User: Here is the target, the CRE-CLEC-178 protein from Rhabditida, possibly just one domain: MWIPAENVCRSMGGHLASIKDESENLFVHKLRKKSNVWIGLNKLNDTFQVYKWSDGTEADYLNWDSSQPNEPEVDCAYMAFHQEQRGTWFDYGCREMLPQFFVCELPMP

Here is the starting nanobody: QVQLVESGGGLVQAGGSLRLSCAASGFTYDIPIMAWYRQAPGKEREWVAAIYVKSDKIKYADSVKGRFTISRDNAKNTVYLQMNSLKPEDTAVYYCYVQSRRRYWGQGTQVTVSA

Backbone model:
């Protein structure tokens, strides 16, 4: 689930990954093996309904899959595993049990 | 160059109707989300309605459900907001929002609802 994953990242002093450009997207994509991973993109508990990163920054770079986003009633997002290494994003329910994996972004010292 | 051109705002009496339009042009990527926001004087901008183009699914803010209808014309990349049973509290600048690989805002169109 997305919220527990964000809480794990916060306990380590960071957040779920925020992705600011294509090179960061490729970097996060290479970190995972054969799994979809939660990323920090969300509009959870947000009456404004605009996606943002869990670290509070604006999401000006977006790498949605060509079919996505497609569900206004879900508020979280994951990066999909693709054989072609595109690392595109899907909107998803924040309470879904899958994906089980996630990527944290920690601040640099 | 991306352009969002809003139209249809104006002055209307309470209980009346208006239809807003936003024509989107200059996009090189797909447009998966089209939406309307509004900002009343002295208040923060608030979300009104969204249409998710890939699924044609729609969501409304509670304050406008049953009175406002969002729709689109896929052939023209145009989104509409039909506003019925207008109230003075609907007075605001209405902004078109388009989400593609980046987020875009229109310049806004004024809607004024007199008592």
């Amino acid at each position: 689930m997305w919220i527990p994953a964000e809480n794990v990242c916060r306990s380590m002093g960071g957040h779920l990954a925020s992705i600011k450009d294509e090179s960061e997207n490729l970097f996060v994509h290479k970190l995972r093996k054969k799994s979809n991973v939660w990323i920090g993109l969300n509009k959870l508990n947000d009456t404004f309904q605009v996606y943002k990163w869990s670290d509070g920054t604006e999401a000006d770079y977006l790498n949605w899959d060509s079919s996505q986003p497609n569900e206004p009633e879900v508020d979280c997002a994951y990066m999909a595993f693709h054989q072609e290494q595109r690392g595109t994003w899907f909107d998803y329910g924040c309470r879904e049990m899958l994906p089980q994996f996630f990527v944290c972004e920690l601040p640099m010292p | 160059q991306v352009q969002l051109v809003e139209s249809g705002g104006g002055l209307v009496q309470a209980g009346g109707s208006l239809r807003l339009s936003c024509a989107a042009s200059g996009f090189t990527y797909d447009i998966p989300i089209m939406a309307w926001y509004r900002q009343a004087p002295g208040k923060e901008r608030e979300w009104v309605a969204a249409i998710y183009v890939k699924s044609d699914k729609i969501k409304y803010a509670d304050s406008v459900k049953g009175r406002f209808t969002i729709s689109r014309d896929n052939a023209k990349n145009t989104v509409y907001l039909q506003m019925n049973s207008l109230k003075p509290e609907d007075t605001a600048v209405y902004y078109c929002y388009v989400q593609s690989r980046r987020r875009y805002w229109g310049q806004g169109t004024q809607v004024t609802v007199s008592a």

How does it sit?

Expert: All structures here are computed, and every change in binding is a prediction, not a measurement. Numbering runs sequentially along each chain, without an antibody scheme.

The nanobody lies mostly against loops. Its framework residues Y37, R45, W47 and W105 gather around the target's F48. Its P32 and I33 in CDR1 touch target P69, while Y52, K54, S55, K57 and K59 in CDR2 follow the target's S66 to E73 stretch. In CDR3, Q99 and R101 meet target L62, and R103 forms salt bridges with target E58 and D60.

User: Is a variant with S to F at position 55 and Y to N at position 97 predicted to improve on this?

Expert: No, it is a large step backward, with no reliable pose. Binder S55 hydrogen-bonds to the backbone of target N70, which a phenylalanine side chain cannot do, while binder Y97 in CDR3 grazes target V50. Either swap could be responsible.

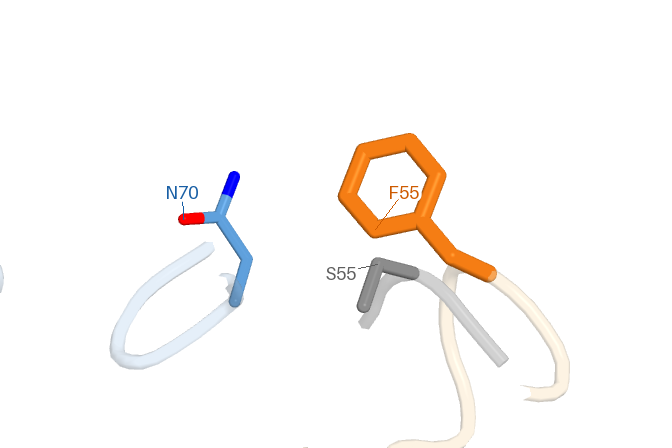
S to F at position 55 beside target N70, with the old side chain gray, the new one orange and the target blue. In every panel, a dashed line is a polar contact in that particular model; the text goes by what most predictions agree on, which may be fewer bonds.

User: Is R to N at position 103 neutral for binding?

Expert: No, it is predicted to be beneficial. The binder trades arginine's salt bridges and packing for a hydrogen bond to the backbone of target A59, and its Y97 settles against target V50. A compact amide may fit better than a long charged chain. This becomes the parent sequence, the best so far, on which further swaps are made.

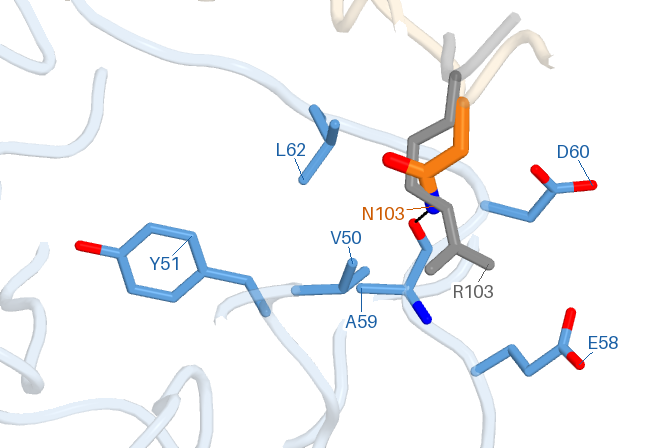
R to N at position 103, near target E58, A59 and D60.

User: Is Y to R at position 97 expected to enhance or reduce affinity?

Expert: It is expected to reduce it greatly. Arginine still touches target V50, but hydrogen bonds from binder Q99 to target W64 and from binder N103 to target A59 disappear. A charge beside hydrophobic valine may unsettle CDR3.

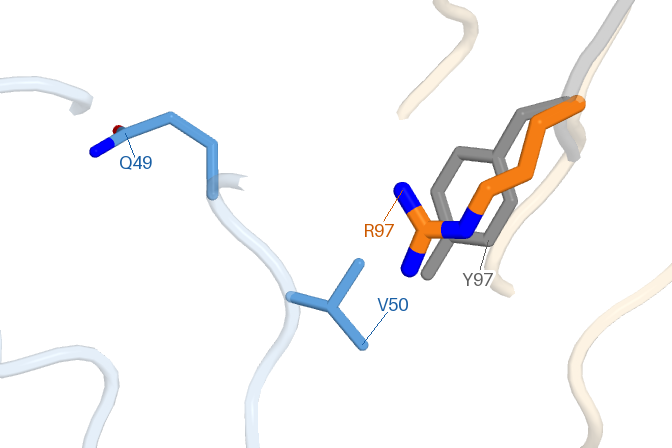
Y to R at position 97, near target Q49 and V50.

User: How does N to Q at position 103 look for binding?

Expert: Unremarkable, with predicted binding about unchanged. The longer amide keeps the bond to target A59, adds one to the backbone of target Y51 and touches target L62. Those extra contacts bring no clear gain, so the parent sequence keeps N103.

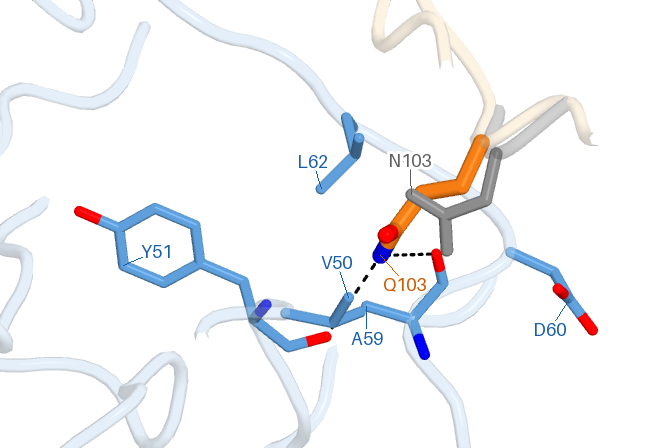
N to Q at position 103, near target Y51, A59 and L62.

User: Is N to K at position 103 predicted to beat the parent sequence?

Expert: No, it is a step backward. Lysine forms a salt bridge with target E58 and bonds to the backbone of target Y51, but the hydrogen bond to target A59 goes, as does one from binder R101 to target L62. As with arginine, pairing charges seems not to pay here.

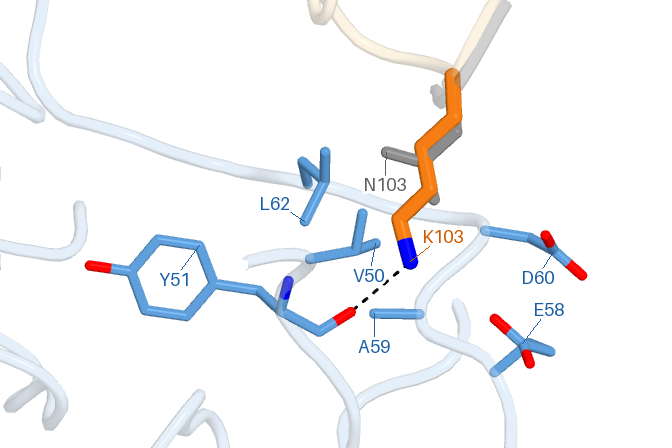
N to K at position 103, near target Y51, E58 and A59.

User: Is N to E at position 103 a neutral change?

Expert: No, it is predicted to be detrimental. Glutamate loses the bond to target A59 and sits near target E58, which probably repels it. Binder R101 again loses a bond to target L62. Both charges fare worse than the neutral amides.

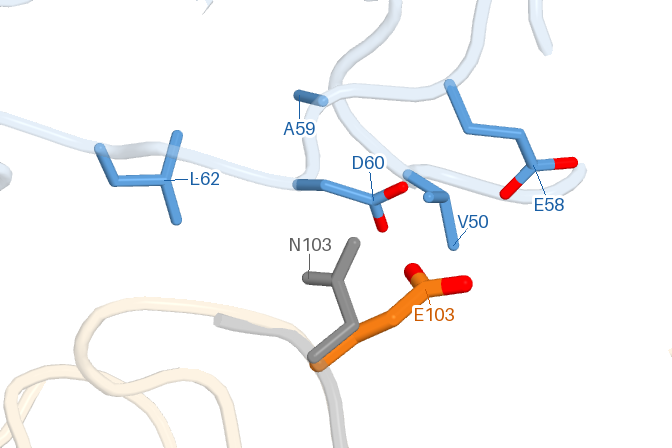
N to E at position 103, near target E58, A59 and D60.

User: Should D to L at position 30 raise or lower affinity?

Expert: It is expected to lower it sharply. Binder D30 in CDR1 only brushes target S66, and leucine makes no lasting contact. Binder Q99 and R101 lose hydrogen bonds to target W64 and L62, so the effect may be indirect, through loop shape.

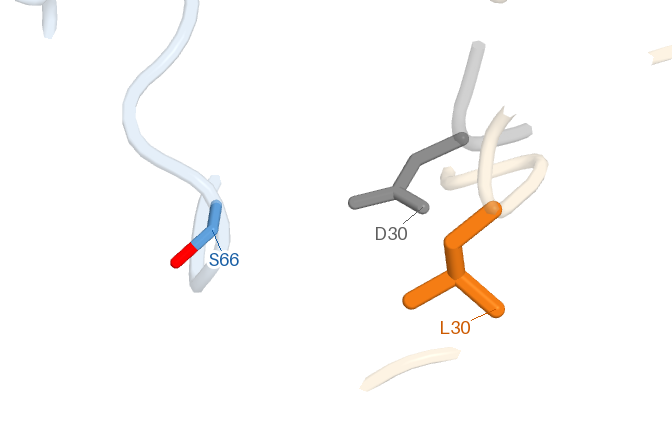
D to L at position 30, near target S66.

User: How does Y to G at position 29 with Q to V at position 99 look?

Expert: Promising: predicted binding improves, and both swaps enter the parent sequence. Binder position 29 in CDR1 has no stable target contact before or after. Valine gives up glutamine's hydrogen bond to target W64 and only skims that residue and target L62, while binder K57 gains packing on target E71. The contacts do not explain the gain, and neither swap can be credited alone.

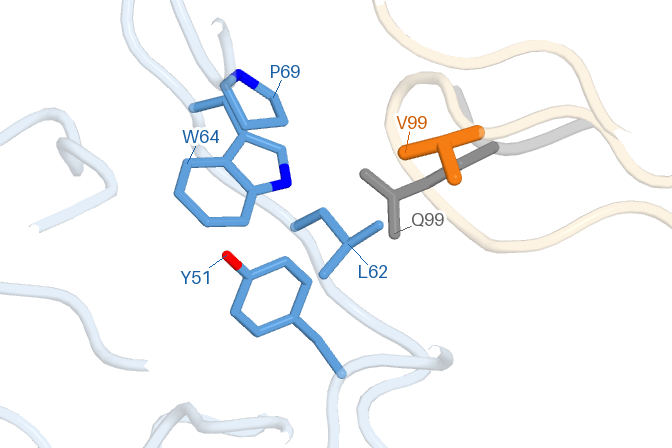
Q to V at position 99, near target L62 and W64.

User: Is Y to P at position 97 a predicted improvement?

Expert: No, it is far worse. Proline loses tyrosine's contact with target V50, binder Y37 also leaves that valine, and binder R101 loses its backbone bond to target L62. Proline lacks a backbone NH and may distort the base of CDR3.

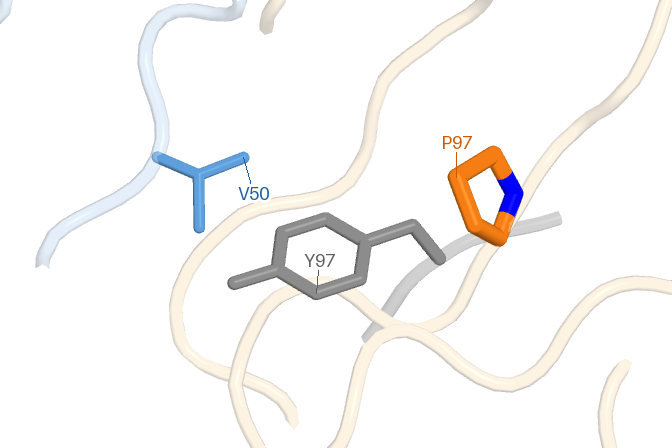
Y to P at position 97, near target V50.

User: Are P to T at position 32 and Y to R at position 52 neutral together?

Expert: No, they are predicted to be very detrimental, leaving no dependable pose. Binder P32 rests on target P69, and binder Y52 lies along target P69 to P72. Rings pack well against proline, so removing both plausibly matters, though their shares are unknown.

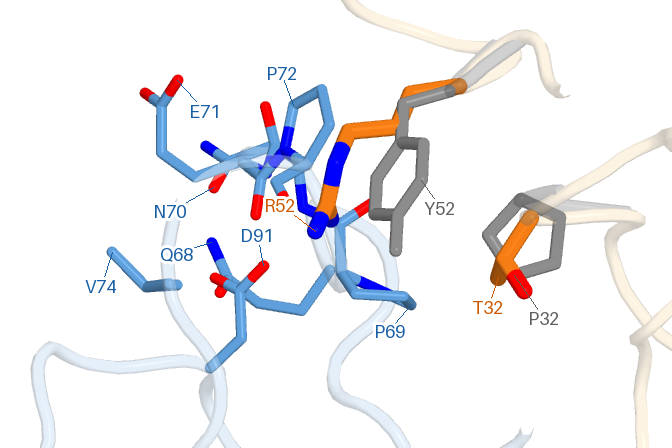
Y to R at position 52 and P to T at position 32, laid onto the parent sequence's pose near target P69 to P72.

User: Are K to Y at position 57 and R to Y at position 102 expected to enhance or reduce affinity?

Expert: They are expected to reduce it greatly, and the pose becomes uncertain. Tyrosine cannot replace binder K57's salt bridge with target E71, while binder R102 in CDR3 only grazes target D60 and L62. The lost bridge is a possible cause, but an unproven one.

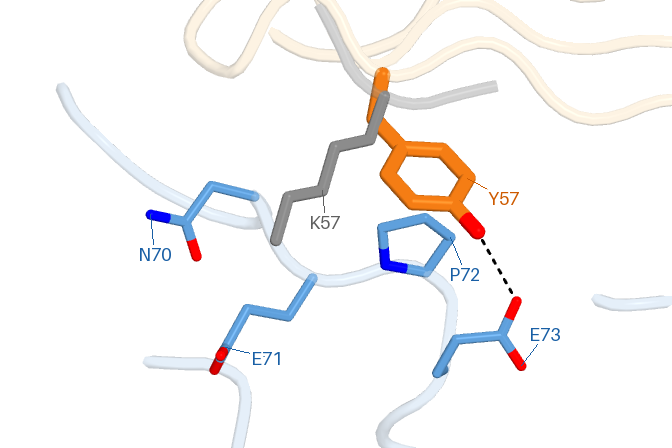
K to Y at position 57, near target E71 and P72.

User: How does S to N at position 55 look?

Expert: Poor; predicted binding deteriorates. Like serine, asparagine touches target N70 and bonds to its backbone, so the contacts offer no explanation. The spot may simply favor a smaller side chain.

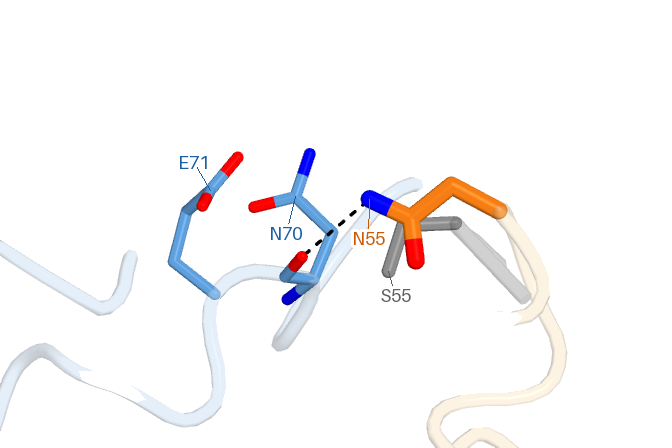
S to N at position 55, near target N70 and E71.

User: Is Y to I at position 97 with N to T at position 103 predicted to improve on the parent sequence?

Expert: No, it is a large step backward, without a trustworthy pose. Branched side chains replace both the ring on target V50 and the amide bonded to target A59. This variant alone cannot separate their effects.

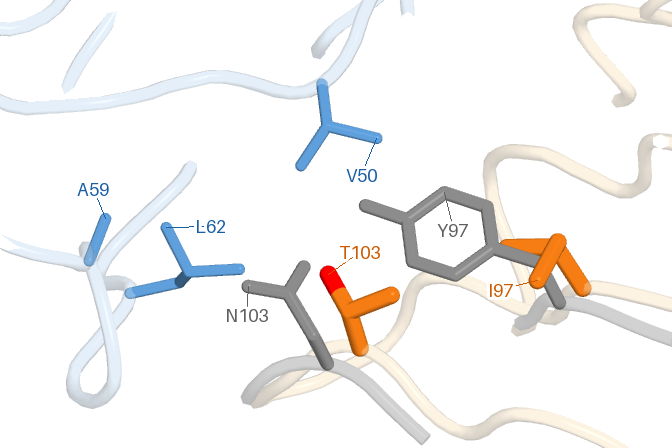
N to T at position 103 and Y to I at position 97, near target V50, A59 and L62.

User: Is N to T at position 103 neutral by itself?

Expert: No, it is predicted to be detrimental. Threonine loses the hydrogen bond and only brushes target A59, D60 and L62, perhaps for lack of reach. The drop is smaller than for the pair, suggesting that isoleucine at binder position 97 adds harm of its own.

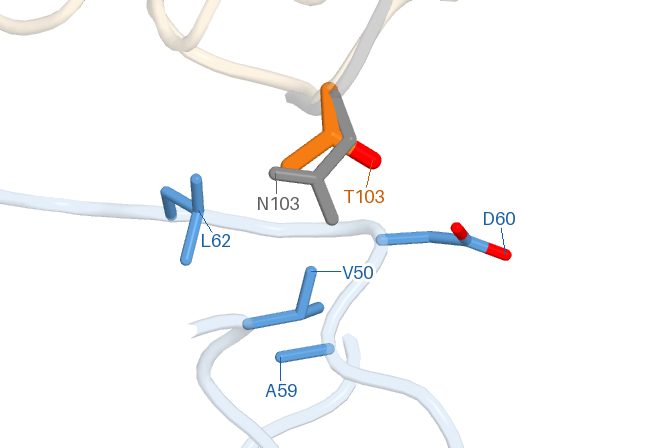
N to T at position 103, near target A59, D60 and L62.

User: Should D to N at position 30 with R to E at position 101 raise or lower affinity?

Expert: They are expected to do neither, so the parent sequence stays. Asparagine grazes target S66 as aspartate does, though binder K54 loses its bond there. Binder position 101 still holds target L62 backbone to backbone, which may be why reversing its charge is tolerated.

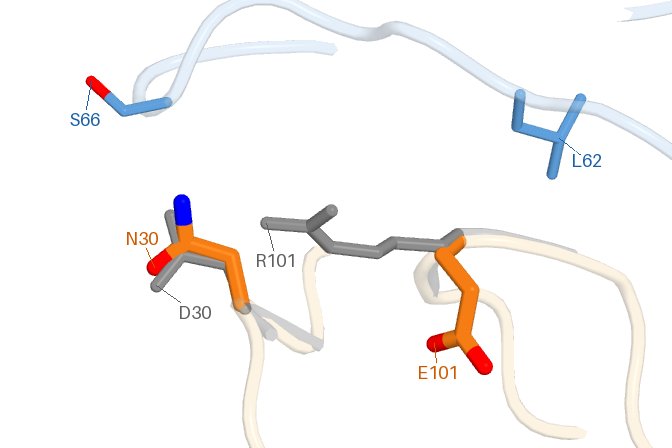
R to E at position 101 and D to N at position 30, near target L62 and S66.

User: How does I to Y at position 33 with R to K at position 102 look?

Expert: Very poor; predicted binding deteriorates sharply and no convincing pose emerges. Binder I33 sits against target P69, where tyrosine may be too bulky. Lysine keeps the charge of binder R102, at the fringe of target D60 and L62, but cannot be ruled out.

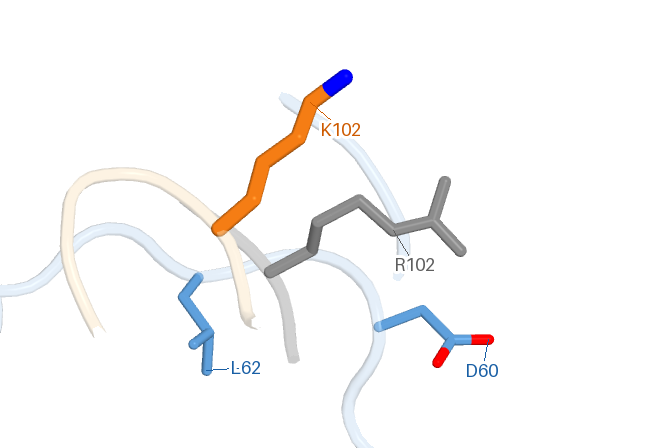
R to K at position 102, near target D60 and L62.

User: Is Y to V at position 52 with S to G at position 100 a predicted improvement?

Expert: No, it is far worse, with the pose in doubt. Valine probably cannot cover target P69 to P72 as tyrosine does. Binder S100 has only glancing contact with target L62 and W64, but glycine could also loosen CDR3.

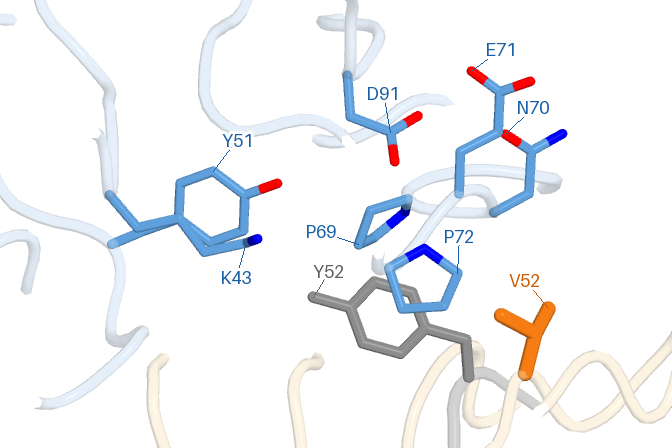
Y to V at position 52, near target P69 to P72.

User: Are P to H at position 32 and Y to F at position 97 neutral together?

Expert: No, they are predicted to be beneficial, and both are kept. Histidine retains proline's contact with target P69, adds packing on target W64 and bonds to the backbone of target Q68. Phenylalanine stays on target V50, suggesting tyrosine's hydroxyl is dispensable. Binder N103 loses its bond to target A59. Histidine's new contacts could explain the gain, but neither swap is isolated.

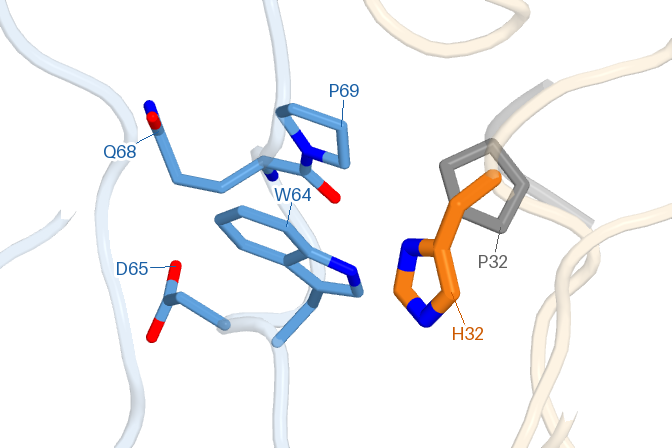
P to H at position 32, near target W64, Q68 and P69.

User: Which design is best overall?

Expert: That variant, carrying G29, H32, F97, V99 and N103. It is predicted to bind far better than the starting design, and its modelled interface is confident: QVQLVESGGGLVQAGGSLRLSCAASGFTGDIHIMAWYRQAPGKEREWVAAIYVKSDKIKYADSVKGRFTISRDNAKNTVYLQMNSLKPEDTAVYYCFVVSRRNYWGQGTQVTVSA

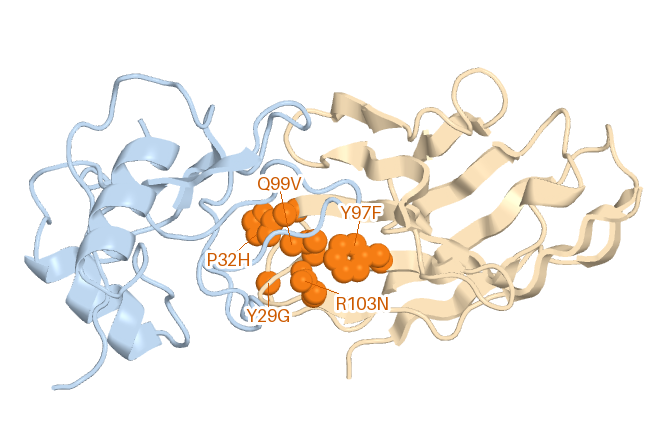
The final complex, with the target pale blue, the binder pale orange and side chains that differ from the start as orange spheres.

User: What does this target want from a binder?

Expert: The predictions favor an aromatic ring at binder position 97 against target V50, beside framework Y37, R45, W47 and W105 around target F48. Along the target's S66 to E73 loop, the best design uses H32 and I33 on target P69, the broad ring of Y52, a small hydrogen-bonding S55, and lysines at 57 and 59 paired with target E71 and E73. Support for positions 32, 33, 52 and 57 comes from paired swaps, and the framework residues and K59 are never varied.

At binder position 103 the predictions favor a neutral amide, even though its hydrogen bond is absent from the final model, and position 101 appears to work through its backbone. They argue against a charge or threonine at 103, arginine, proline and probably isoleucine at 97, leucine at 30, and enlarging S55.